The target is Sporulation initiation phosphotransferase B from Paraliobacillus.

Target sequence: MTNIEEEDVVTLLRHYRHDWMNELQLIMGYAQMGKLDTVQKKIQQSVEKAESDRKLQNLPLPKTVIWVMQFNFRFDNFRLKYNIDANEKLAIDDQRLYDQLERIMEIFTSFGMKTEMYHGTMNIQQLNQQQLKVQLSFSGIIERSKELKNQIEHSDELIDVDIQQSQHDHEIYTVTWIGE

Starting minibinder sequence: NDSDKRDKKVVSVFVELEDFLIKALRKLLKAAKKGNVAEIYKLIKEDINDKIEKAIRKMLKKL

Modelled complex:
């Protein structure tokens, strides 16, 4: 099912409230300690986070936006950050992009180790009004990484998976395609 | 279709929340640069937390 249900909205709102209240409590704590330079840095980071969230939420892709917003709650051993570089009108198939993201994560979760925490980044770069370059990267250890790459690329001929050696014995898996 | 409308409505509530939050966080930054700890507390406890709670209740009523 590709549409958000009422109970999922409640969950999303509760996590949103919890995350921001925790952040604000931390800011008050540093202020109580008289660490005003730390307070300024923390508030600036919070502004940058909120501005990043707004860039995502302003995309005319509500199904995909909700998918990204739900990611950290749906995928226990994966964490996702995002960078959005889109500032024009878009004529992108929202449902198709959502389905591609779902299928890619179905494969990642089937290959991922439950004891590993994968940290990832989604980059969305607008190429024109009809095309987005989408990159989804995760760092961590996947034992059957070549099988993972083959399954993702087999699922859609135009999806490319690159596996790079990172520092400190981790690999980086970057899935790249054009959203249309 | 009705599901597309719900997805858009959910996102629009978060857009409104983030717009408010950015403005409020910038006020917090100004208070922090002035060293005004009392203003930081006031903005968080009396403004930001209240607005987040009200927006959440408003969305929950529409469910």

All structures and effects here come from computational prediction, and none has been confirmed by experiment.

## Variant 1

Problem: The starting binder is the baseline, the best design so far. How does it respond to I48L+E53W in its second helix?

Solution: Predicted binding is about the same. L48 touches target L24 just as isoleucine does. W53 rests against target R17, giving up a salt bridge to it and contact with target M21, so that charge pair seems dispensable.

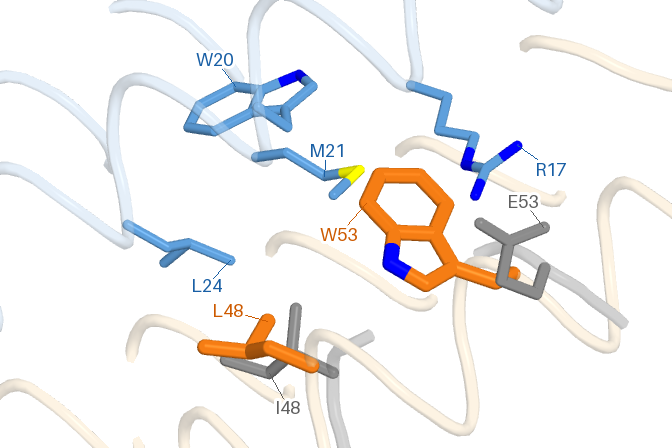
E53W and I48L near target R17, W20, M21 and L24, with old side chains gray, new ones orange and target residues blue. Only one of the repeated predictions is pictured each time, with dashes for its possible hydrogen bonds; a bond that most other predictions lack is treated as absent in the text.

## Variant 2

Problem: What does S3E+R6Q+A32L, all in the first helix, do to the baseline?

Solution: It is predicted to bind more weakly. E3 still meets target N3, but Q6 cannot keep the salt bridge to target E6. The larger L32 reaches target L36, V39 and Q40, while binder L29 and K33 lose Q40. Either the missing charge or crowding could be responsible.

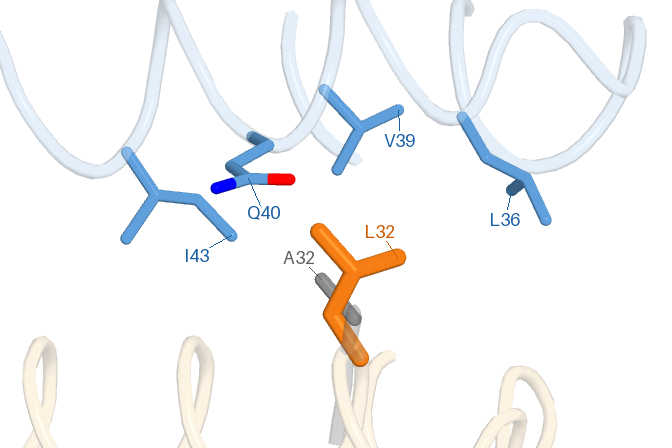
A32L with target L36, V39, Q40 and I43.

## Variant 3

Problem: How does L25I+I48L+L63M, spread across both helices and the tail, compare with the baseline?

Solution: It is far inferior by the score. All three positions keep their target partners: W20, S46 and V47 for I25, L24 for L48, and E6 and V9 for M63. Contacts therefore explain little. Since variant 1 tolerates I48L, suspicion falls on M63 or on I25, whose branch near the backbone may fit poorly.

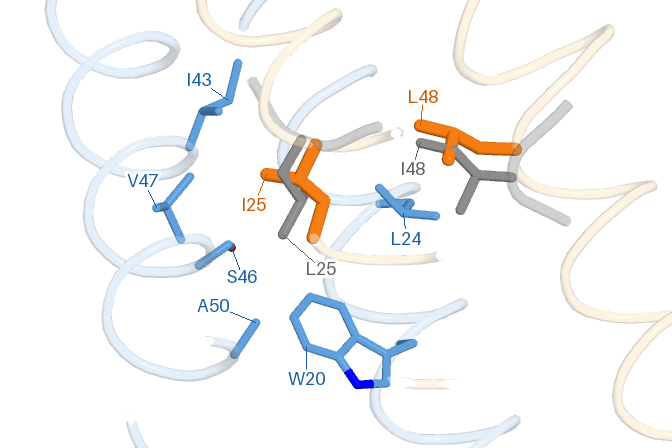
L25I and I48L among target W20, L24, I43, S46, V47 and A50.

## Variant 4

Problem: What follows from Y41H+E53D, two smaller side chains in the second helix?

Solution: The score is essentially level. H41 retains tyrosine's contacts with target M28 and Q32. D53 preserves the salt bridge to target R17 but no longer reaches target M21. Neither position appears to need its original size.

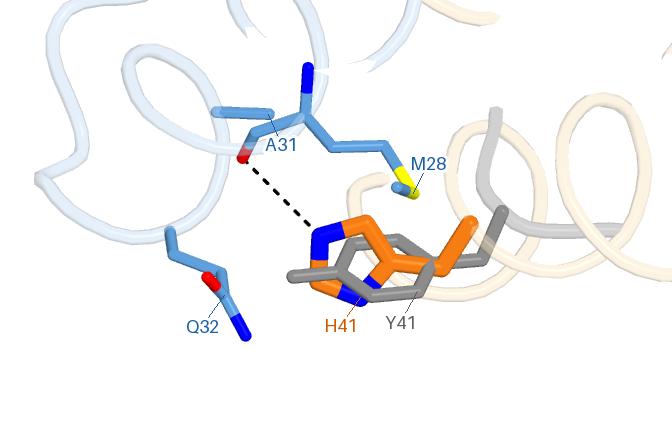
Y41H beside target M28, A31 and Q32.

## Variant 5

Problem: K8E+R26M removes two positive charges from the first helix. Does it matter?

Solution: Affinity is expected to stay much the same. E8 lies against target P62 as lysine does, and proline offers no charge to pair with. M26 trades a salt bridge with target E51 for nonpolar contact with target V47, apparently an even exchange.

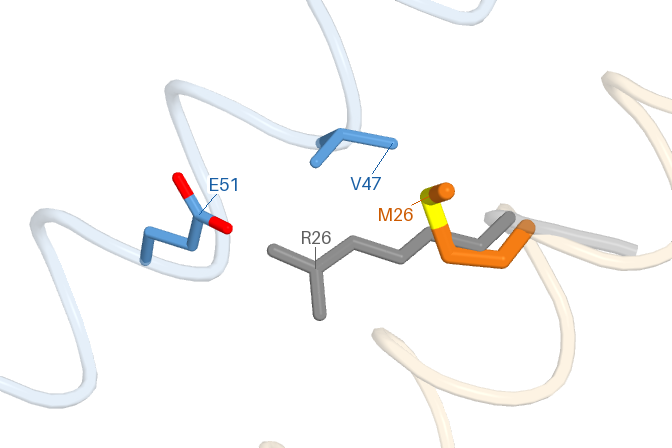
R26M with target V47 and E51.

## Variant 6

Problem: What happens when F14L+I56G trims a hydrophobic side chain on each helix?

Solution: There is no clear predicted change. Binder F14 spans target L12, L13, Y16 and M69, whereas L14 keeps only M69. G56 gives up isoleucine's packing against target L13 and R17. The contacts do not explain why so much trimming is tolerated.

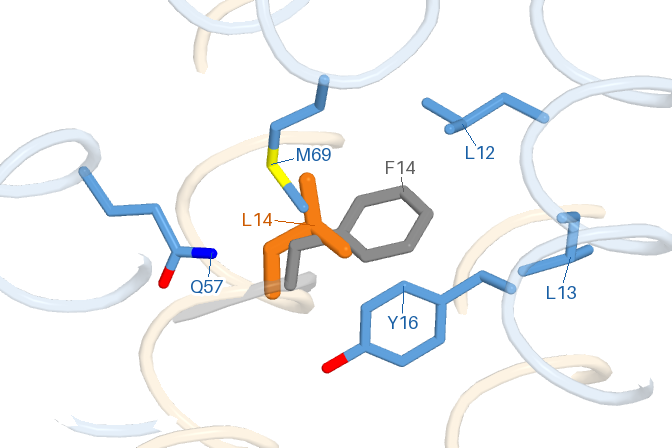
F14L near target L12, L13, Y16, Q57 and M69.

## Variant 7

Problem: How does V15N+D19Y, midway along the first helix, fare?

Solution: It roughly ties with the baseline by the score. N15 keeps valine's contact with target Q57 and adds hydrogen bonds to R54, Q57 and N58. Y19 lies against target R54 in place of a salt bridge. The new bonds may merely replace ones these polar groups would make with water.

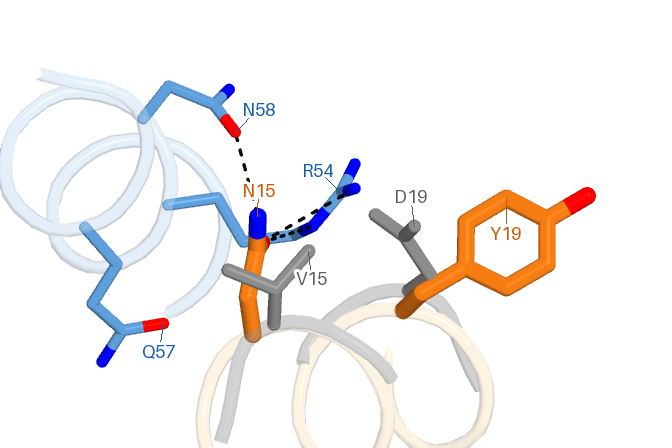
V15N and D19Y facing target R54, Q57 and N58.

## Variant 8

Problem: What is the effect of L29R+A32I+I40L, around the turn between the helices?

Solution: The predicted effect is neutral. R29 keeps target I43, loses Q40 and hydrogen-bonds to Q44. I32 fills out alanine's marginal contact with target V39, Q40 and I43, while L40 shifts from target A31 to I27. Extra bulk at binder position 32 is thus not always costly.

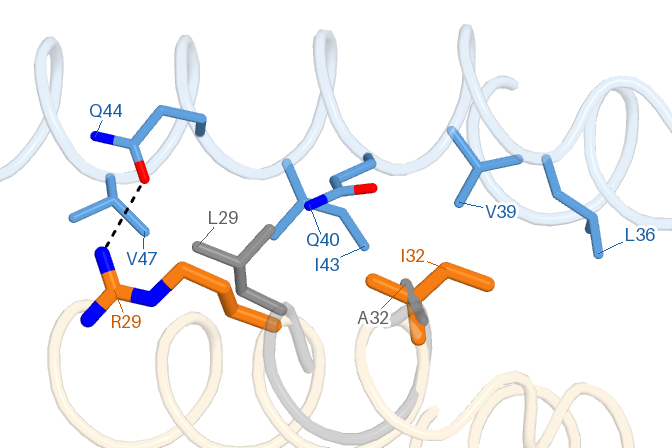
A32I and L29R with target L36, V39, Q40, I43, Q44 and V47.

## Variant 9

Problem: Does S3Q+V15L, lengthening two first-helix side chains, alter binding?

Solution: Predicted binding hardly moves. Q3 meets target N3 as serine does, and L15 extends beyond target Q57 to R54 and N58. This polar patch probably offers little reward for more hydrophobic surface.

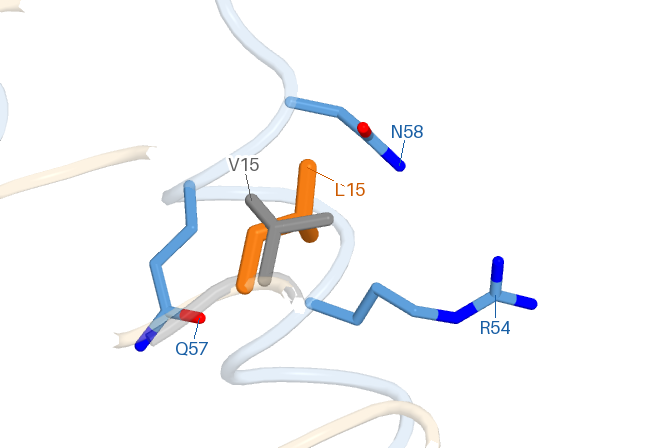
V15L against target R54, Q57 and N58.

## Variant 10

Problem: How does K45R+N49M+I56S, along the second helix, compare?

Solution: It is predicted to bind more tightly and becomes the baseline. Binder N49 only grazes target M21 and L24, but M49 settles against both, plus Q25 and M28. Binder I52 also gains target W20 and M21. R45 keeps target M28, while S56 largely withdraws from target L13 and R17. Flexible methionine covering a hydrophobic patch is the likeliest cause, though it is not tested alone.

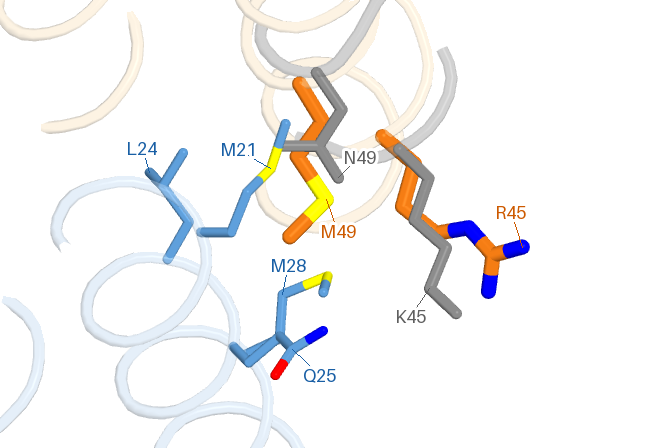
N49M and K45R with target M21, L24, Q25 and M28.

## Variant 11

Problem: What does R6L+L25V in the first helix do to this new baseline?

Solution: The pair is expected to reduce affinity. In this baseline, binder R6 hydrogen-bonds to the backbone of target I4 and touches V9, whereas L6 scarcely reaches the target. The shorter V25 still meets target W20, S46 and V47, perhaps less snugly. Both positions also change in earlier losses (variants 2 and 3), so either could matter.

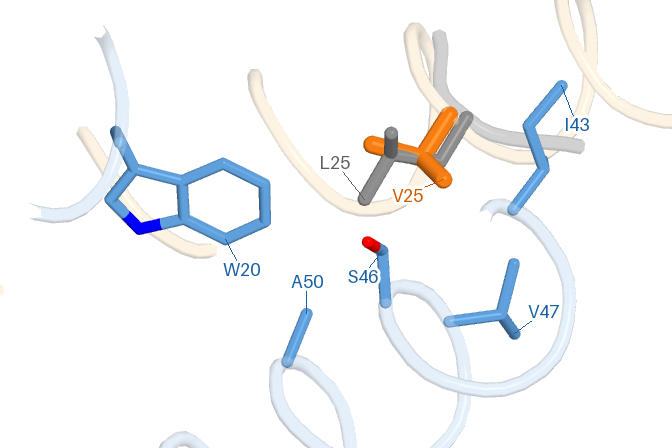
L25V among target W20, I43, S46, V47 and A50.

## Variant 12

Problem: What results from D7L+Y41N, one substitution in each helix?

Solution: The result is a predicted gain, and both substitutions join the baseline. L7 abandons a salt bridge to target K63 and contacts with P62 and I66, leaning on target I4 instead. N41 keeps target M28 but loses a hydrogen bond to Q32. Leucine may suit these partly nonpolar surroundings better than aspartate, but the contacts give no clear explanation.

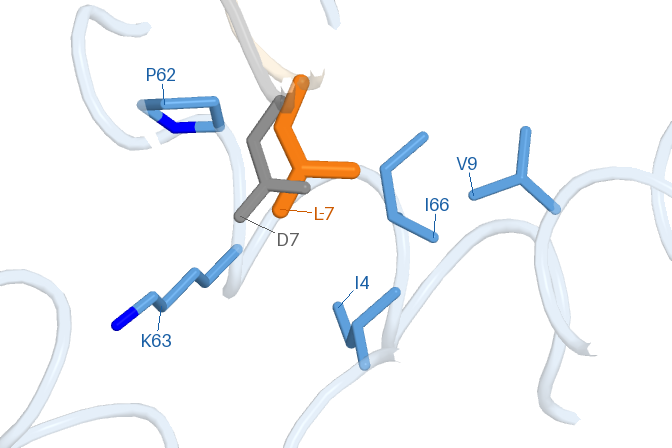
D7L near target I4, V9, P62, K63 and I66.

## Variant 13

Problem: How does the second helix respond to the three aromatic rings of R45F+M49Y+I52Y?

Solution: They are predicted to impair binding severely. F45 loses target M28 and finds no stable partner. Y49 keeps target M21 but loses L24, and Y52 keeps target R17 and W20 but loses M21. Rigid rings probably follow this surface less well than the aliphatic chains they replace, though the blame cannot be divided.

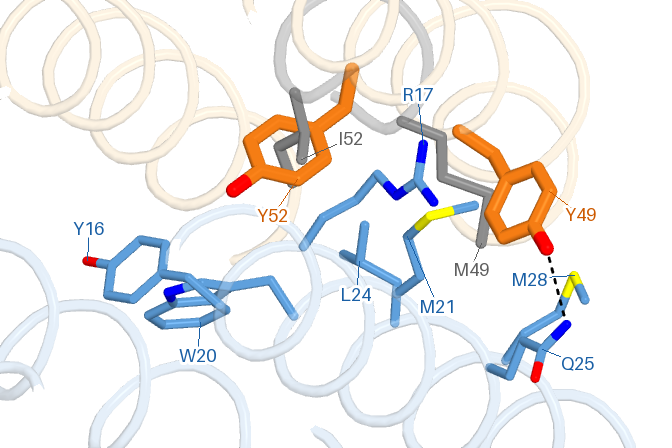
I52Y and M49Y with target Y16, R17, W20, M21, L24, Q25 and M28.

## Variant 14

Problem: What comes of I22N+S56K, which places a polar side chain on each helix?

Solution: The score is about unchanged. N22 keeps target A50 and E51, loses R54 and hydrogen-bonds to the A50 backbone, which may compensate. Unlike serine, K56 lies against target R17, yet the like charges bring no evident penalty, perhaps because lysine's tip can turn toward water.

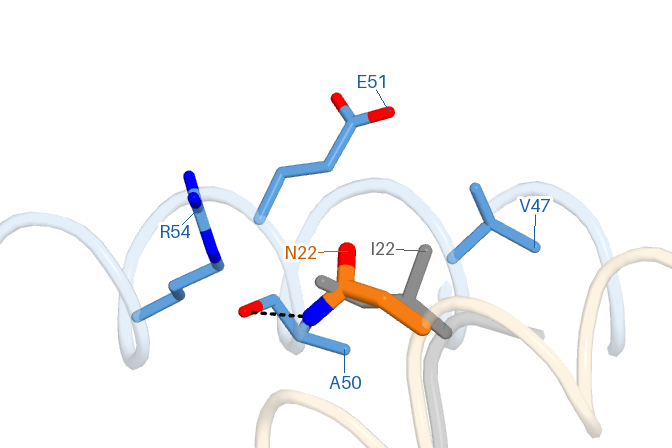
I22N beside target V47, A50, E51 and R54.

## Variant 15

Problem: How does R26T+N41M, again one substitution per helix, measure up?

Solution: It brings neither a predicted gain nor a loss. T26 drops the salt bridge to target E51 and only brushes V47. M41 keeps target M28 and adds Q32. As in variant 5, the E51 bridge looks optional.

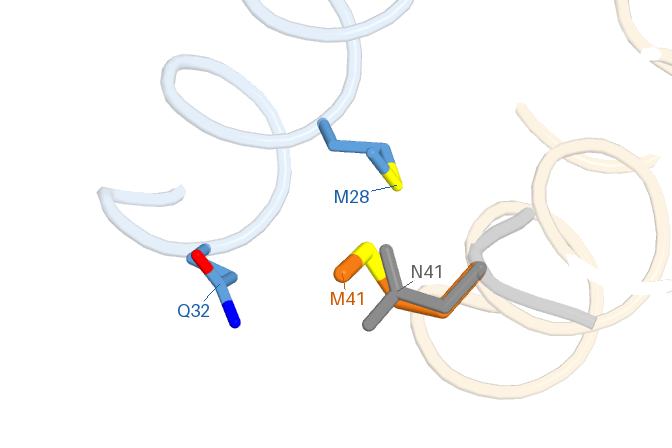
N41M with target M28 and Q32.

## Variant 16

Problem: What does L7F+K8F+F14N, early in the first helix, do?

Solution: It is inferior by the score. F7 adds target V9 and I66 to its I4 contact, and F8 stays on target P62. N14 hydrogen-bonds to target Q57 and keeps Y16, but leaves L12, L13 and M69. Given that variant 6 tolerates leucine, a polar group at this hydrophobic site is a plausible cause, although the new rings may contribute.

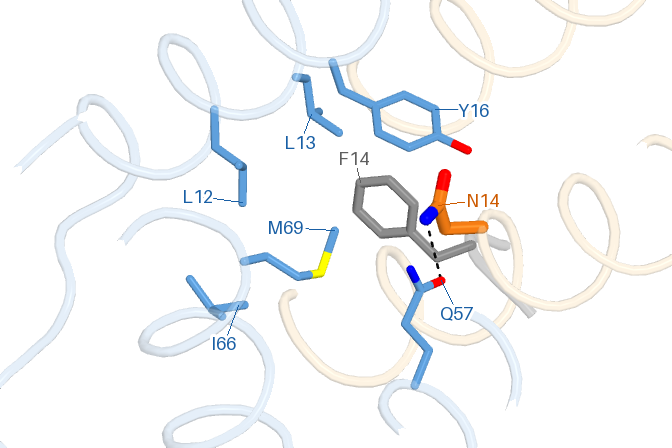
F14N near target L12, L13, Y16, Q57, I66 and M69.

## Variant 17

Problem: How does V15T+I52K, changing the middle of each helix, turn out?

Solution: It gives a large predicted loss. T15 stays close to target R54 and Q57, much like valine. K52 leaves target R17, W20 and M21 for Y16, and binder M49 also loses M21. Because position 15 accepts asparagine and leucine in earlier variants, replacing a well-packed isoleucine with a charge is the likelier cause.

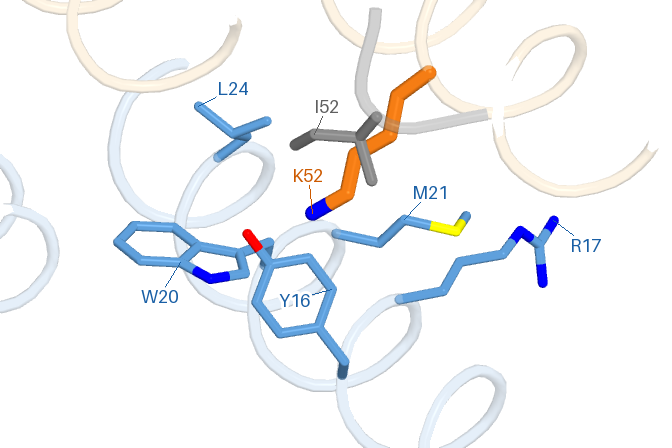
I52K with target Y16, R17, W20, M21 and L24.

## What the predictions favor

The best design comes from variant 12 and carries D7L+Y41N+K45R+N49M+I56S. It is superior to the start by the score, and its interface is confidently predicted.

Final sequence: NDSDKRLKKVVSVFVELEDFLIKALRKLLKAAKKGNVAEINKLIREDIMDKIEKASRKMLKKL

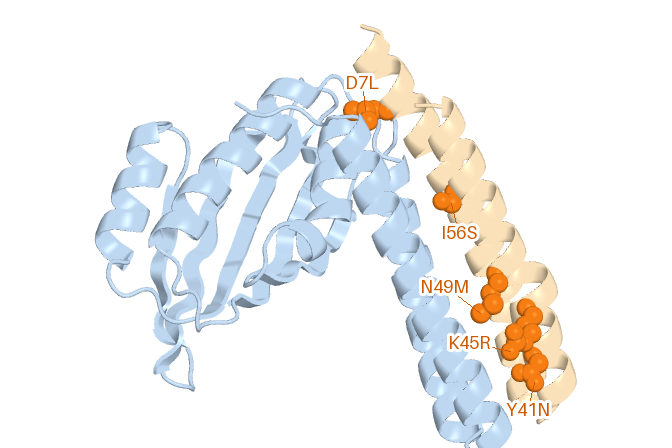
The final complex, with the target pale blue, the binder pale orange and side chains that differ from the start as orange spheres.

The predictions favor aliphatic packing over target W20, M21, L24 and M28. On the binder, that means methionine at 49, isoleucine at 52 and leucine at 25, supported by L21, I44 and I48. Position 14 appears to need a hydrophobic side chain, either phenylalanine or leucine, facing target M69. Binder L7, N41, R45 and S56 belong to favorable combinations, but their separate contributions are unknown.

Binder positions 15, 41 and 56 accept varied chemistry, and the salt bridges from 19, 26 and 53 seem replaceable. R6 is safer kept, since both variants that replace it are predicted losses.

The substitutions to avoid, each seen only alongside others, are isoleucine or valine at 25, lysine at 52, aromatic rings together at 45, 49 and 52, and asparagine at 14.